How does a binder grip a surface that mixes long, positively charged side chains with hydrophobic patches and exposed loop backbone? That is the problem posed by this site on a bacterial zinc finger CHC2-type domain-containing protein, approached here with a 125-residue nanobody. Every structure and binding outcome below is computed, and none is measured.

Target sequence: MRKYSGGGYPVEKFNRSNLQSPATYFKEQGLKLTGGGKWKTALCPFHDDHNPSLRVRLDTGGFKCMACGVRGGDVLAFHMQRYDLGFIAAAKQLGAWRVT

Starting nanobody: EVQLVESGGGLVQAGGSLRLFCAASGFTVSNYEMAWLRQAPGKRREWVAYIDDDGDTDYADSVRDRFTISRDNAKNTVSLQMNSLKPEDTAIYFCAADEAISPGYYTPGRGGWHWGQGTQVTVSS

This is the structural model for those sequences.
Amino acid sequence: MRKYSGGGYPVEKFNRSNLQSPATYFKEQGLKLTGGGKWKTALCPFHDDHNPSLRVRLDTGGFKCMACGVRGGDVLAFHMQRYDLGFIAAAKQLGAWRVT
Amino acid sequence: EVQLVESGGGLVQAGGSLRLFCAASGFTVSNYEMAWLRQAPGKRREWVAYIDDDGDTDYADSVRDRFTISRDNAKNTVSLQMNSLKPEDTAIYFCAADEAISPGYYTPGRGGWHWGQGTQVTVSS
């Protein structure tokens, strides 16, 4: 498991509070979430999924696919992995990187 | 080394009950996400039950209200209570574990669950 804010980047420019809520973010990603509990279920966008296998939690944005094994702890990690982006590029796209 | 050993499988009549156990070593179950999966002959492996590191549970619709996953932190075990068993529940049942993932972390590429060897459950009609 890898921490995405390590490796020499100036993390003080990262503002986590600017990230969208997980509910809003996953809706914008086109996920159709089902389930009434802490963990919601959707078709996984990371592989050709015919049975819902992606689990997400809306309090943190954590996700795990039970079929293909993709996983992360928040929406930034999801964005990095879905679009093959580095930390800074993903943070900028999500409006969480200060450019002053 | 992470190891998972399932036990408690066997032959049971339809409508009966069975309790499976998973003994974990090499990690603390309360720091992991734990699951039961099953695989029937000629079918894909499917999710049955899940318990996260906070103790929250979830179940596949096919077993909801019949199966209960629980964790014993003192014994470092996870169990699956299976009630009202049906012939369709016949499968090899696997215990699985994966590290809980905190905000600010991810796994590059595809990580995998740790699996046990499985235990056979056979439900006769």
């Amino acid at each position: 498991m890898r921490k995405y804010s390590g490796g020499g980047y100036p993390v003080e420019k990262f503002n986590r509070s600017n990230l969208q809520s997980p509910a809003t973010y996953f809706k914008e990603q086109g996920l159709k979430l089902t389930g009434g509990g802490k963990w919601k279920t959707a078709l996984c966008p990371f592989h050709d999924d015919h049975n819902p296998s992606l689990r997400v939690r809306l309090d943190t944005g954590g996700f795990k696919c039970m079929a293909c094994g993709v996983r992360g702890g928040d929406v930034l990690a999801f964005h990095m992995q879905r679009y093959d982006l580095g930390f800074i590029a993903a943070a900028k796209q999500l409006g969480a990187w200060r450019v002053t | 080394e992470v190891q998972l050993v399932e036990s408690g499988g066997g032959l049971v009549q339809a409508g009966g009950s069975l309790r499976l156990f998973c003994a974990a070593s090499g990690f603390t179950v309360s720091n992991y996400e734990m699951a039961w999966l099953r695989q029937a002959p000629g079918k894909r492996r499917e999710w049955v039950a899940y318990i996260d590191d906070d103790g929250d549970t979830d179940y596949a619709d096919s077993v909801r209200d019949r199966f209960t996953i629980s964790r014993d932190n003192a014994k470092n075990t996870v169990s699956l209570q299976m009630n009202s068993l049906k012939p369709e529940d016949t499968a090899i049942y696997f215990c699985a574990a994966d590290e809980a993932i905190s905000p600010g972390y991810y796994t590059p590429g595809r990580g995998g669950w740790h699996w046990g060897q499985g235990t056979q459950v056979t439900v006769s009609s």

Residues are numbered sequentially along each chain, without an antibody numbering scheme. Each variant is compared with the baseline, the best design so far.

## A100->Y

Q: In the binder's CDR3 loop, A100 only grazes target M1. Is A100->Y a predicted gain, loss or wash?

A: A loss, so alanine stays. The variant has no reliable modelled pose, which leaves the cause uncertain. There may be too little room for an aromatic ring.

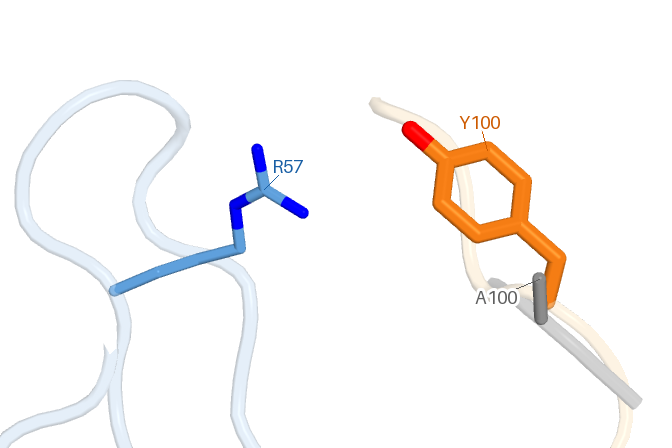
A100->Y near target R57, with the old side chain in gray, the new one in orange and the target in blue. Here and below, any dashes link polar atoms that lie close in one sampled model; the text goes by what most predictions agree on, which may be fewer bonds.

## G104->D

Q: Binder G104, in CDR3, uses its backbone to hydrogen-bond with target D74 and the backbone of target Y4. Is complex formation favoured or disfavoured by G104->D?

A: Strongly disfavoured in the prediction, and glycine remains. No dependable pose emerges. Aspartate could crowd this close backbone approach, repel target D74 or resist a conformation that glycine adopts easily.

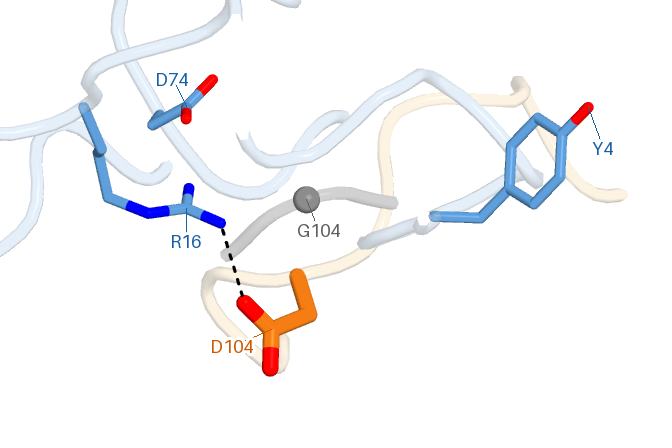
G104->D with target Y4, R16 and D74.

## Y106->K

Q: Binder Y106, in CDR3, pairs its backbone with that of target R2 and rests against R2, Y4, M80 and Q81. Is Y106->K likely to strengthen binding?

A: No, it is predicted to weaken it greatly, and the baseline holds. The variant cannot be placed with confidence. Lysine probably suffers both from lacking a broad ring and from bringing positive charge near target R2.

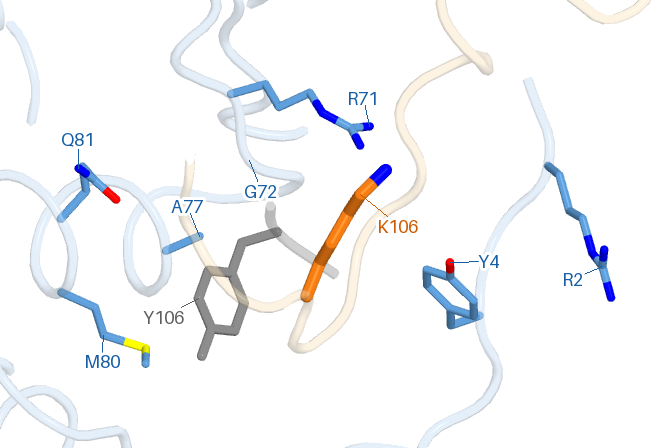
Y106->K with target R2, Y4, M80 and Q81.

## Y50->M

Q: In CDR2, binder Y50 lies against target W39 and R55 and hydrogen-bonds to the latter. Is Y50->M an improvement or a regression in predicted binding?

A: An improvement, and M50 enters the baseline. Methionine keeps the W39 contact without the hydrogen bond. Elsewhere, binder W47 now meets target R55, and binder R110 meets target F46. A flexible hydrophobic chain may let the surrounding surfaces settle together better than a rigid ring does.

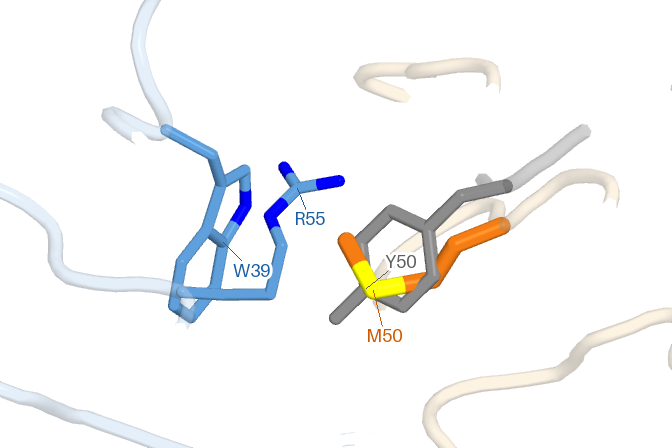
Y50->M with target W39 and R55.

## Y106->N

Q: In this baseline, binder Y106 contacts target R2, Y4 and M80 and retains its backbone bond to R2. How would you characterise the outcome of Y106->N?

A: Impaired predicted binding, so tyrosine stays. Asparagine only brushes the patch, and the R2 bond disappears, as do the hydrogen bonds of binder G104. New contacts, including a backbone bond from binder G109 to target R71, apparently cannot compensate. The ring may help hold the neighbouring loop in place.

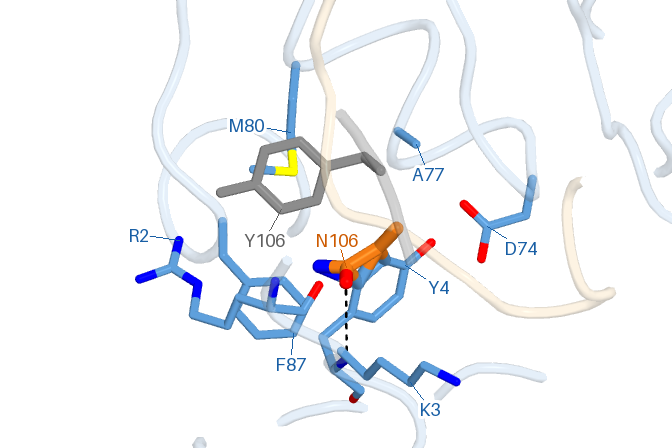
Y106->N with target R2, Y4, D74 and M80.

## R110->W

Q: Binder R110, in CDR3, touches target F46 and C68 and hydrogen-bonds to the F46 backbone. In which direction does R110->W push predicted binding?

A: Upward, and W110 joins M50 in the baseline. Tryptophan lies along target M66, A67, C68 and G69, hydrogen-bonding to the backbone of A67 and C68. Binder G109 and W113 gain contacts with target R71, though some contacts elsewhere lapse. The indole plausibly suits this loop by combining a wide nonpolar face with a hydrogen-bond donor.

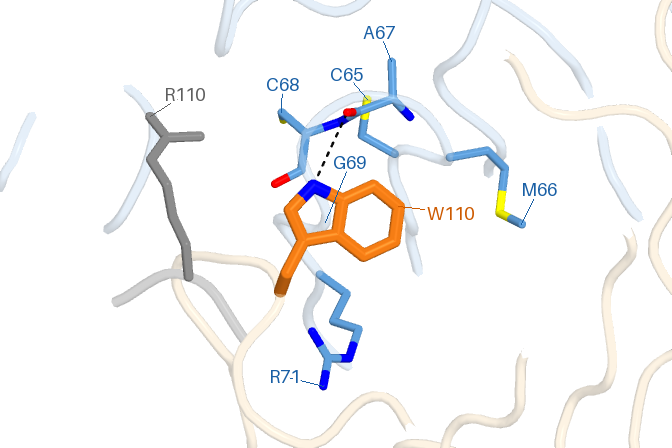
R110->W with target C65 through G69 and R71, the old binder superimposed on the new pose.

## G109->P

Q: The backbone of binder G109, in CDR3, hydrogen-bonds to target R71. A quick check on G109->P: gain, loss or wash?

A: A predicted wash, so glycine is kept. Proline trades that bond for contact with target G69, while a salt bridge to target K38 passes from binder D56 to D53. These and other shifts may roughly cancel.

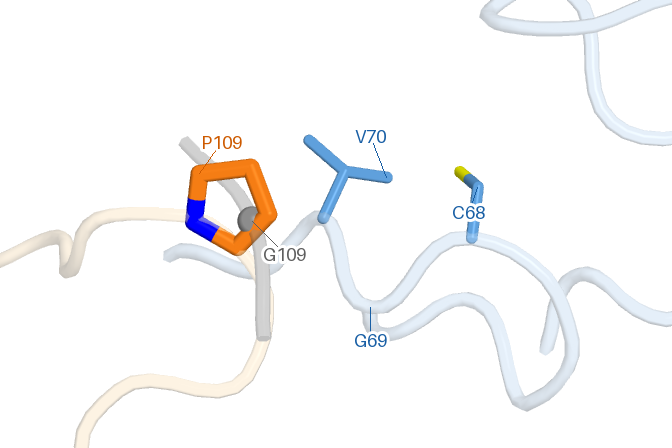
G109->P with target C68, G69 and V70.

## P108->S

Q: Binder P108, in CDR3, leans on target R2. Does P108->S favour or disfavour complex formation?

A: The prediction is unfavourable, and proline remains. Serine merely skims target V70 and Q81, although binder Y106 regains contact with target M80. Proline probably supplies both a nonpolar surface for R2 and a useful restraint on the loop.

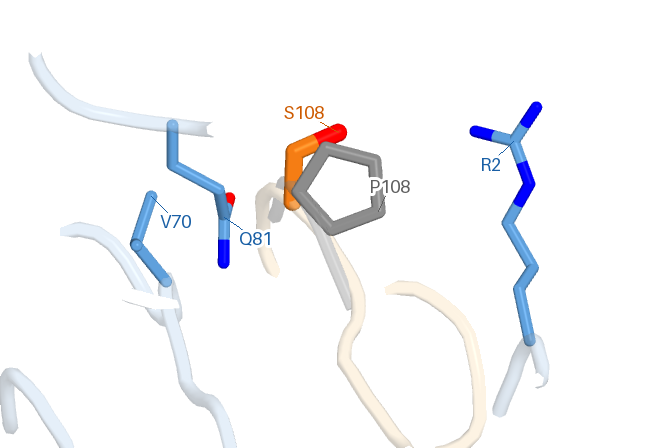
P108->S with target R2, V70 and Q81.

## T107->S

Q: Binder T107, in CDR3, sits against target R71, and their backbones share a hydrogen bond. Is T107->S likely to strengthen binding?

A: Yes, that is the prediction, and S107 is carried forward with M50 and W110. Serine preserves both interactions and adds a further hydrogen bond to R71, while binder W113 loses touch with that residue. The smaller side chain may orient its hydroxyl more easily, though the extra bond need not be the cause of the gain.

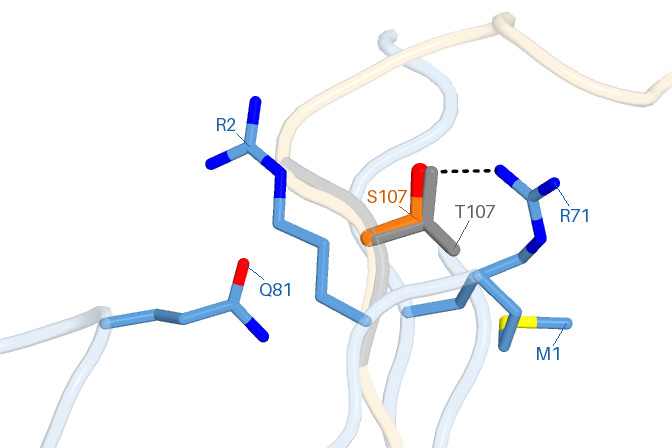
T107->S with target M1, R2, R71 and Q81.

## M50->Y

Q: Binder M50 now touches both target W39 and R55. Is the CDR2 reversion M50->Y an improvement or a regression over the baseline?

A: A regression in predicted binding, so methionine stays. Tyrosine reaches the same two residues, without its original hydrogen bond. The contacts alone do not explain the difference, but methionine now wins in two backgrounds, suggesting a better fit for its flexible shape.

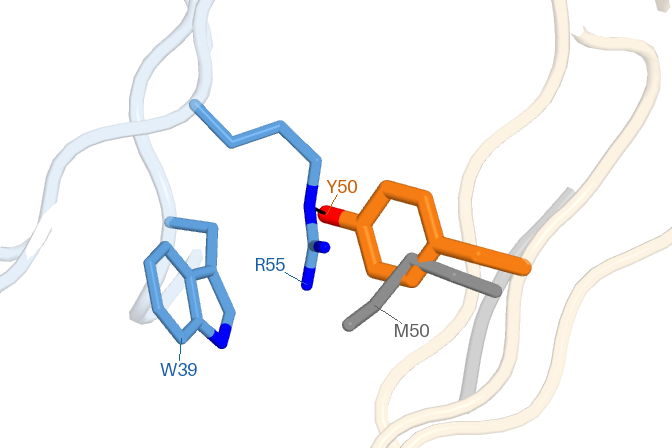
M50->Y with target W39 and R55.

## D98->E

Q: Binder D98, early in CDR3, forms salt bridges with target K64 and R71. What is the binding outcome of D98->E?

A: Essentially unchanged predicted binding, and aspartate is retained. Glutamate gives up both bridges, lies against target M1 and R71, and hydrogen-bonds to the M1 backbone. Binder E33 picks up target R71, and binder D52 switches from target K38 to K64. The other acidic residues seem to compensate by redistributing the charge pairs.

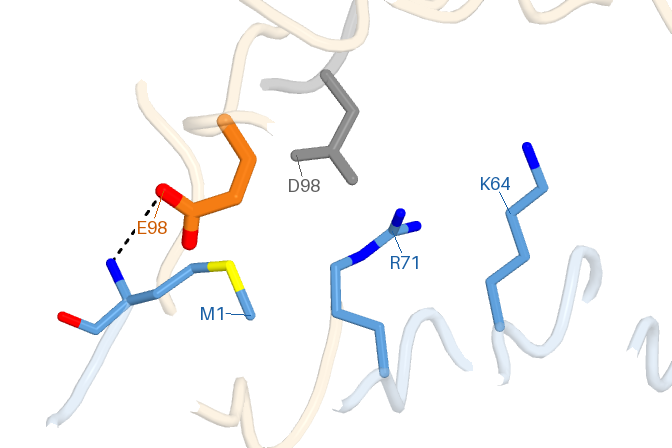
D98->E with target M1, K64 and R71.

## S107->V

Q: Binder S107 holds target R71 through packing, backbone pairing and an additional hydrogen bond. Which way does S107->V push predicted binding?

A: Nowhere much, so serine remains. Valine has no hydroxyl but keeps the backbone pairing and R71 packing, and also reaches target M1. Nonpolar contact may replace the polar one. Since valine is branched like threonine, branching alone cannot explain why serine outperforms threonine.

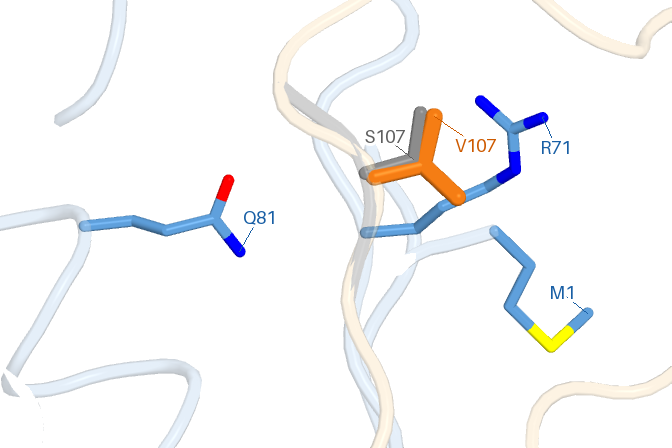
S107->V with target M1, R71 and Q81.

## P103->T

Q: Binder P103, in CDR3, makes only glancing contact with target R16, G73 and D74. Is P103->T a gain, loss or wash?

A: A predicted loss, and the baseline stands. Threonine grazes the same residues, and binder M50 adds contact with target M66, so the contacts offer no explanation. Proline may matter for the shape it gives the loop.

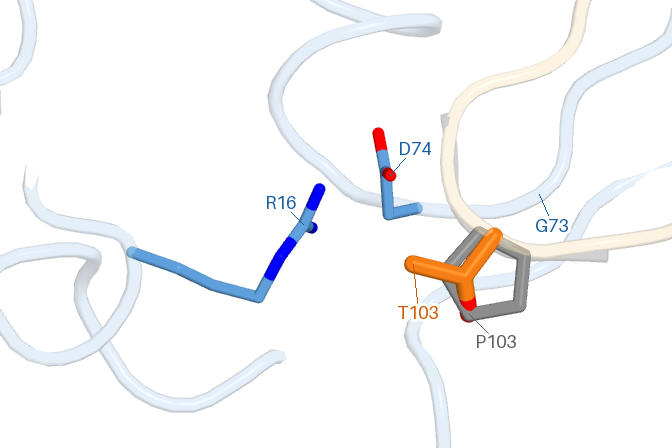
P103->T with target R16, G73 and D74.

## Y106->E

Q: Binder Y106 is nestled among target R2, Y4, M80 and Q81. Is complex formation favoured or disfavoured by Y106->E?

A: Disfavoured, as computed, so tyrosine is kept. Glutamate preserves the R2 backbone bond and Y4 contact and hydrogen-bonds to Q81, but no longer packs against R2, M80 or Q81. Even beside an arginine, negative charge appears to be a poor exchange for the ring's surface.

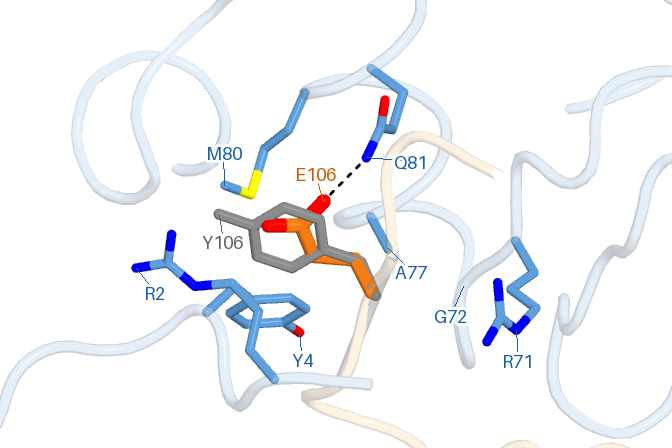
Y106->E with target R2, Y4, M80 and Q81.

## W110->N

Q: Binder W110 covers target M66 through G69 and hydrogen-bonds to the C68 backbone. Is W110->N likely to strengthen binding?

A: No, predicted binding is far weaker, and tryptophan stays. There is no trustworthy pose to inspect. Asparagine can also donate hydrogen bonds, so the loss suggests that this position needs a large packing surface.

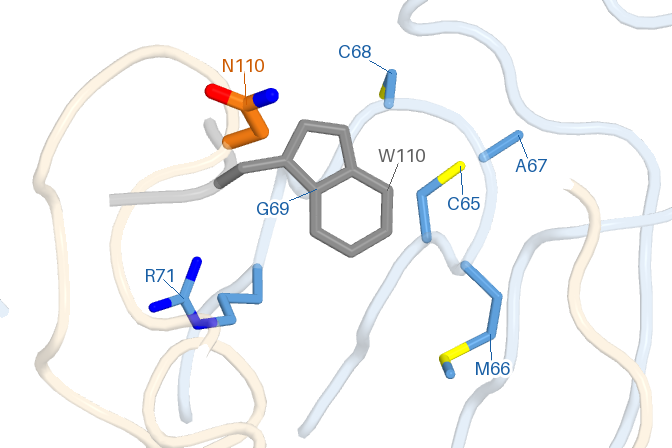
W110->N with target C65 through G69 and R71, the variant superimposed on the earlier design's pose.

## Y106->W

Q: The ring of binder Y106 meets target R2, Y4, M80 and Q81. Is Y106->W an improvement or a regression in predicted binding?

A: A regression, leaving the baseline intact. Tryptophan keeps the R2 backbone bond and contacts with R2, Y4 and Q81, but loses M80. Aromatic character alone seems insufficient, and tyrosine's particular size and shape probably matter.

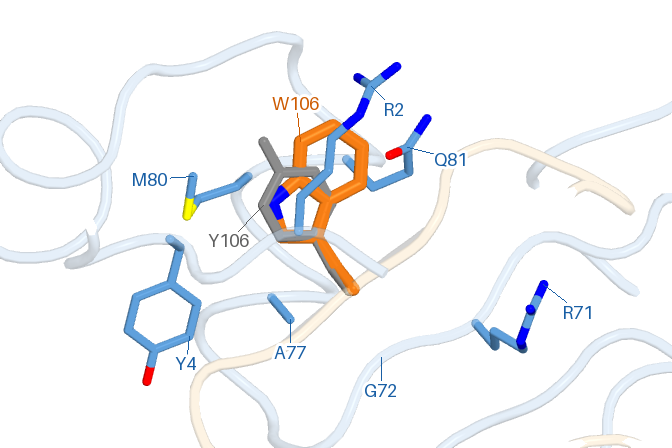
Y106->W with target R2, Y4, M80 and Q81.

## What this target wants

The best design overall carries Y50->M/T107->S/R110->W. It is predicted to bind far better than the starting nanobody, with a confidently modelled interface.

Final sequence: EVQLVESGGGLVQAGGSLRLFCAASGFTVSNYEMAWLRQAPGKRREWVAMIDDDGDTDYADSVRDRFTISRDNAKNTVSLQMNSLKPEDTAIYFCAADEAISPGYYSPGWGGWHWGQGTQVTVSS

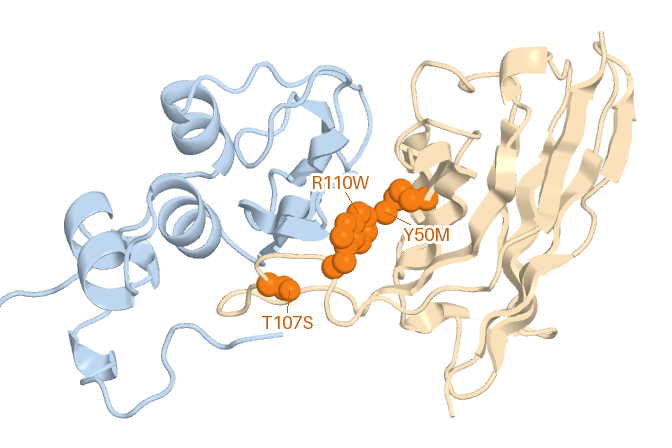
The whole final complex, with the target in pale blue, the binder in pale orange and the side chains from Y50->M/T107->S/R110->W as orange spheres.

The predictions favour a CDR3 that pairs its backbone with the target's, using binder residues 104 to 107 against target Y4, G73, R2 and R71. Two binder aromatics appear to anchor it: Y106 in the patch around target Y4 and M80, and W110 along the target loop from M66 to G69. Binder position 107 does about equally well with serine or valine, while position 50 prefers flexible methionine to tyrosine beside target W39.

Around this core, binder E33, D52, D54, D56, D58 and D98 pair with target K38, R55, K64 and R71. Of these acids only D98 is varied, and it tolerates glutamate, much as binder position 109 tolerates proline.

The predictions argue against putting tyrosine at binder position 100 or aspartate at 104, exchanging P103 or P108 for small hydroxyl-bearing residues, replacing Y106, or shrinking W110 to a short polar side chain.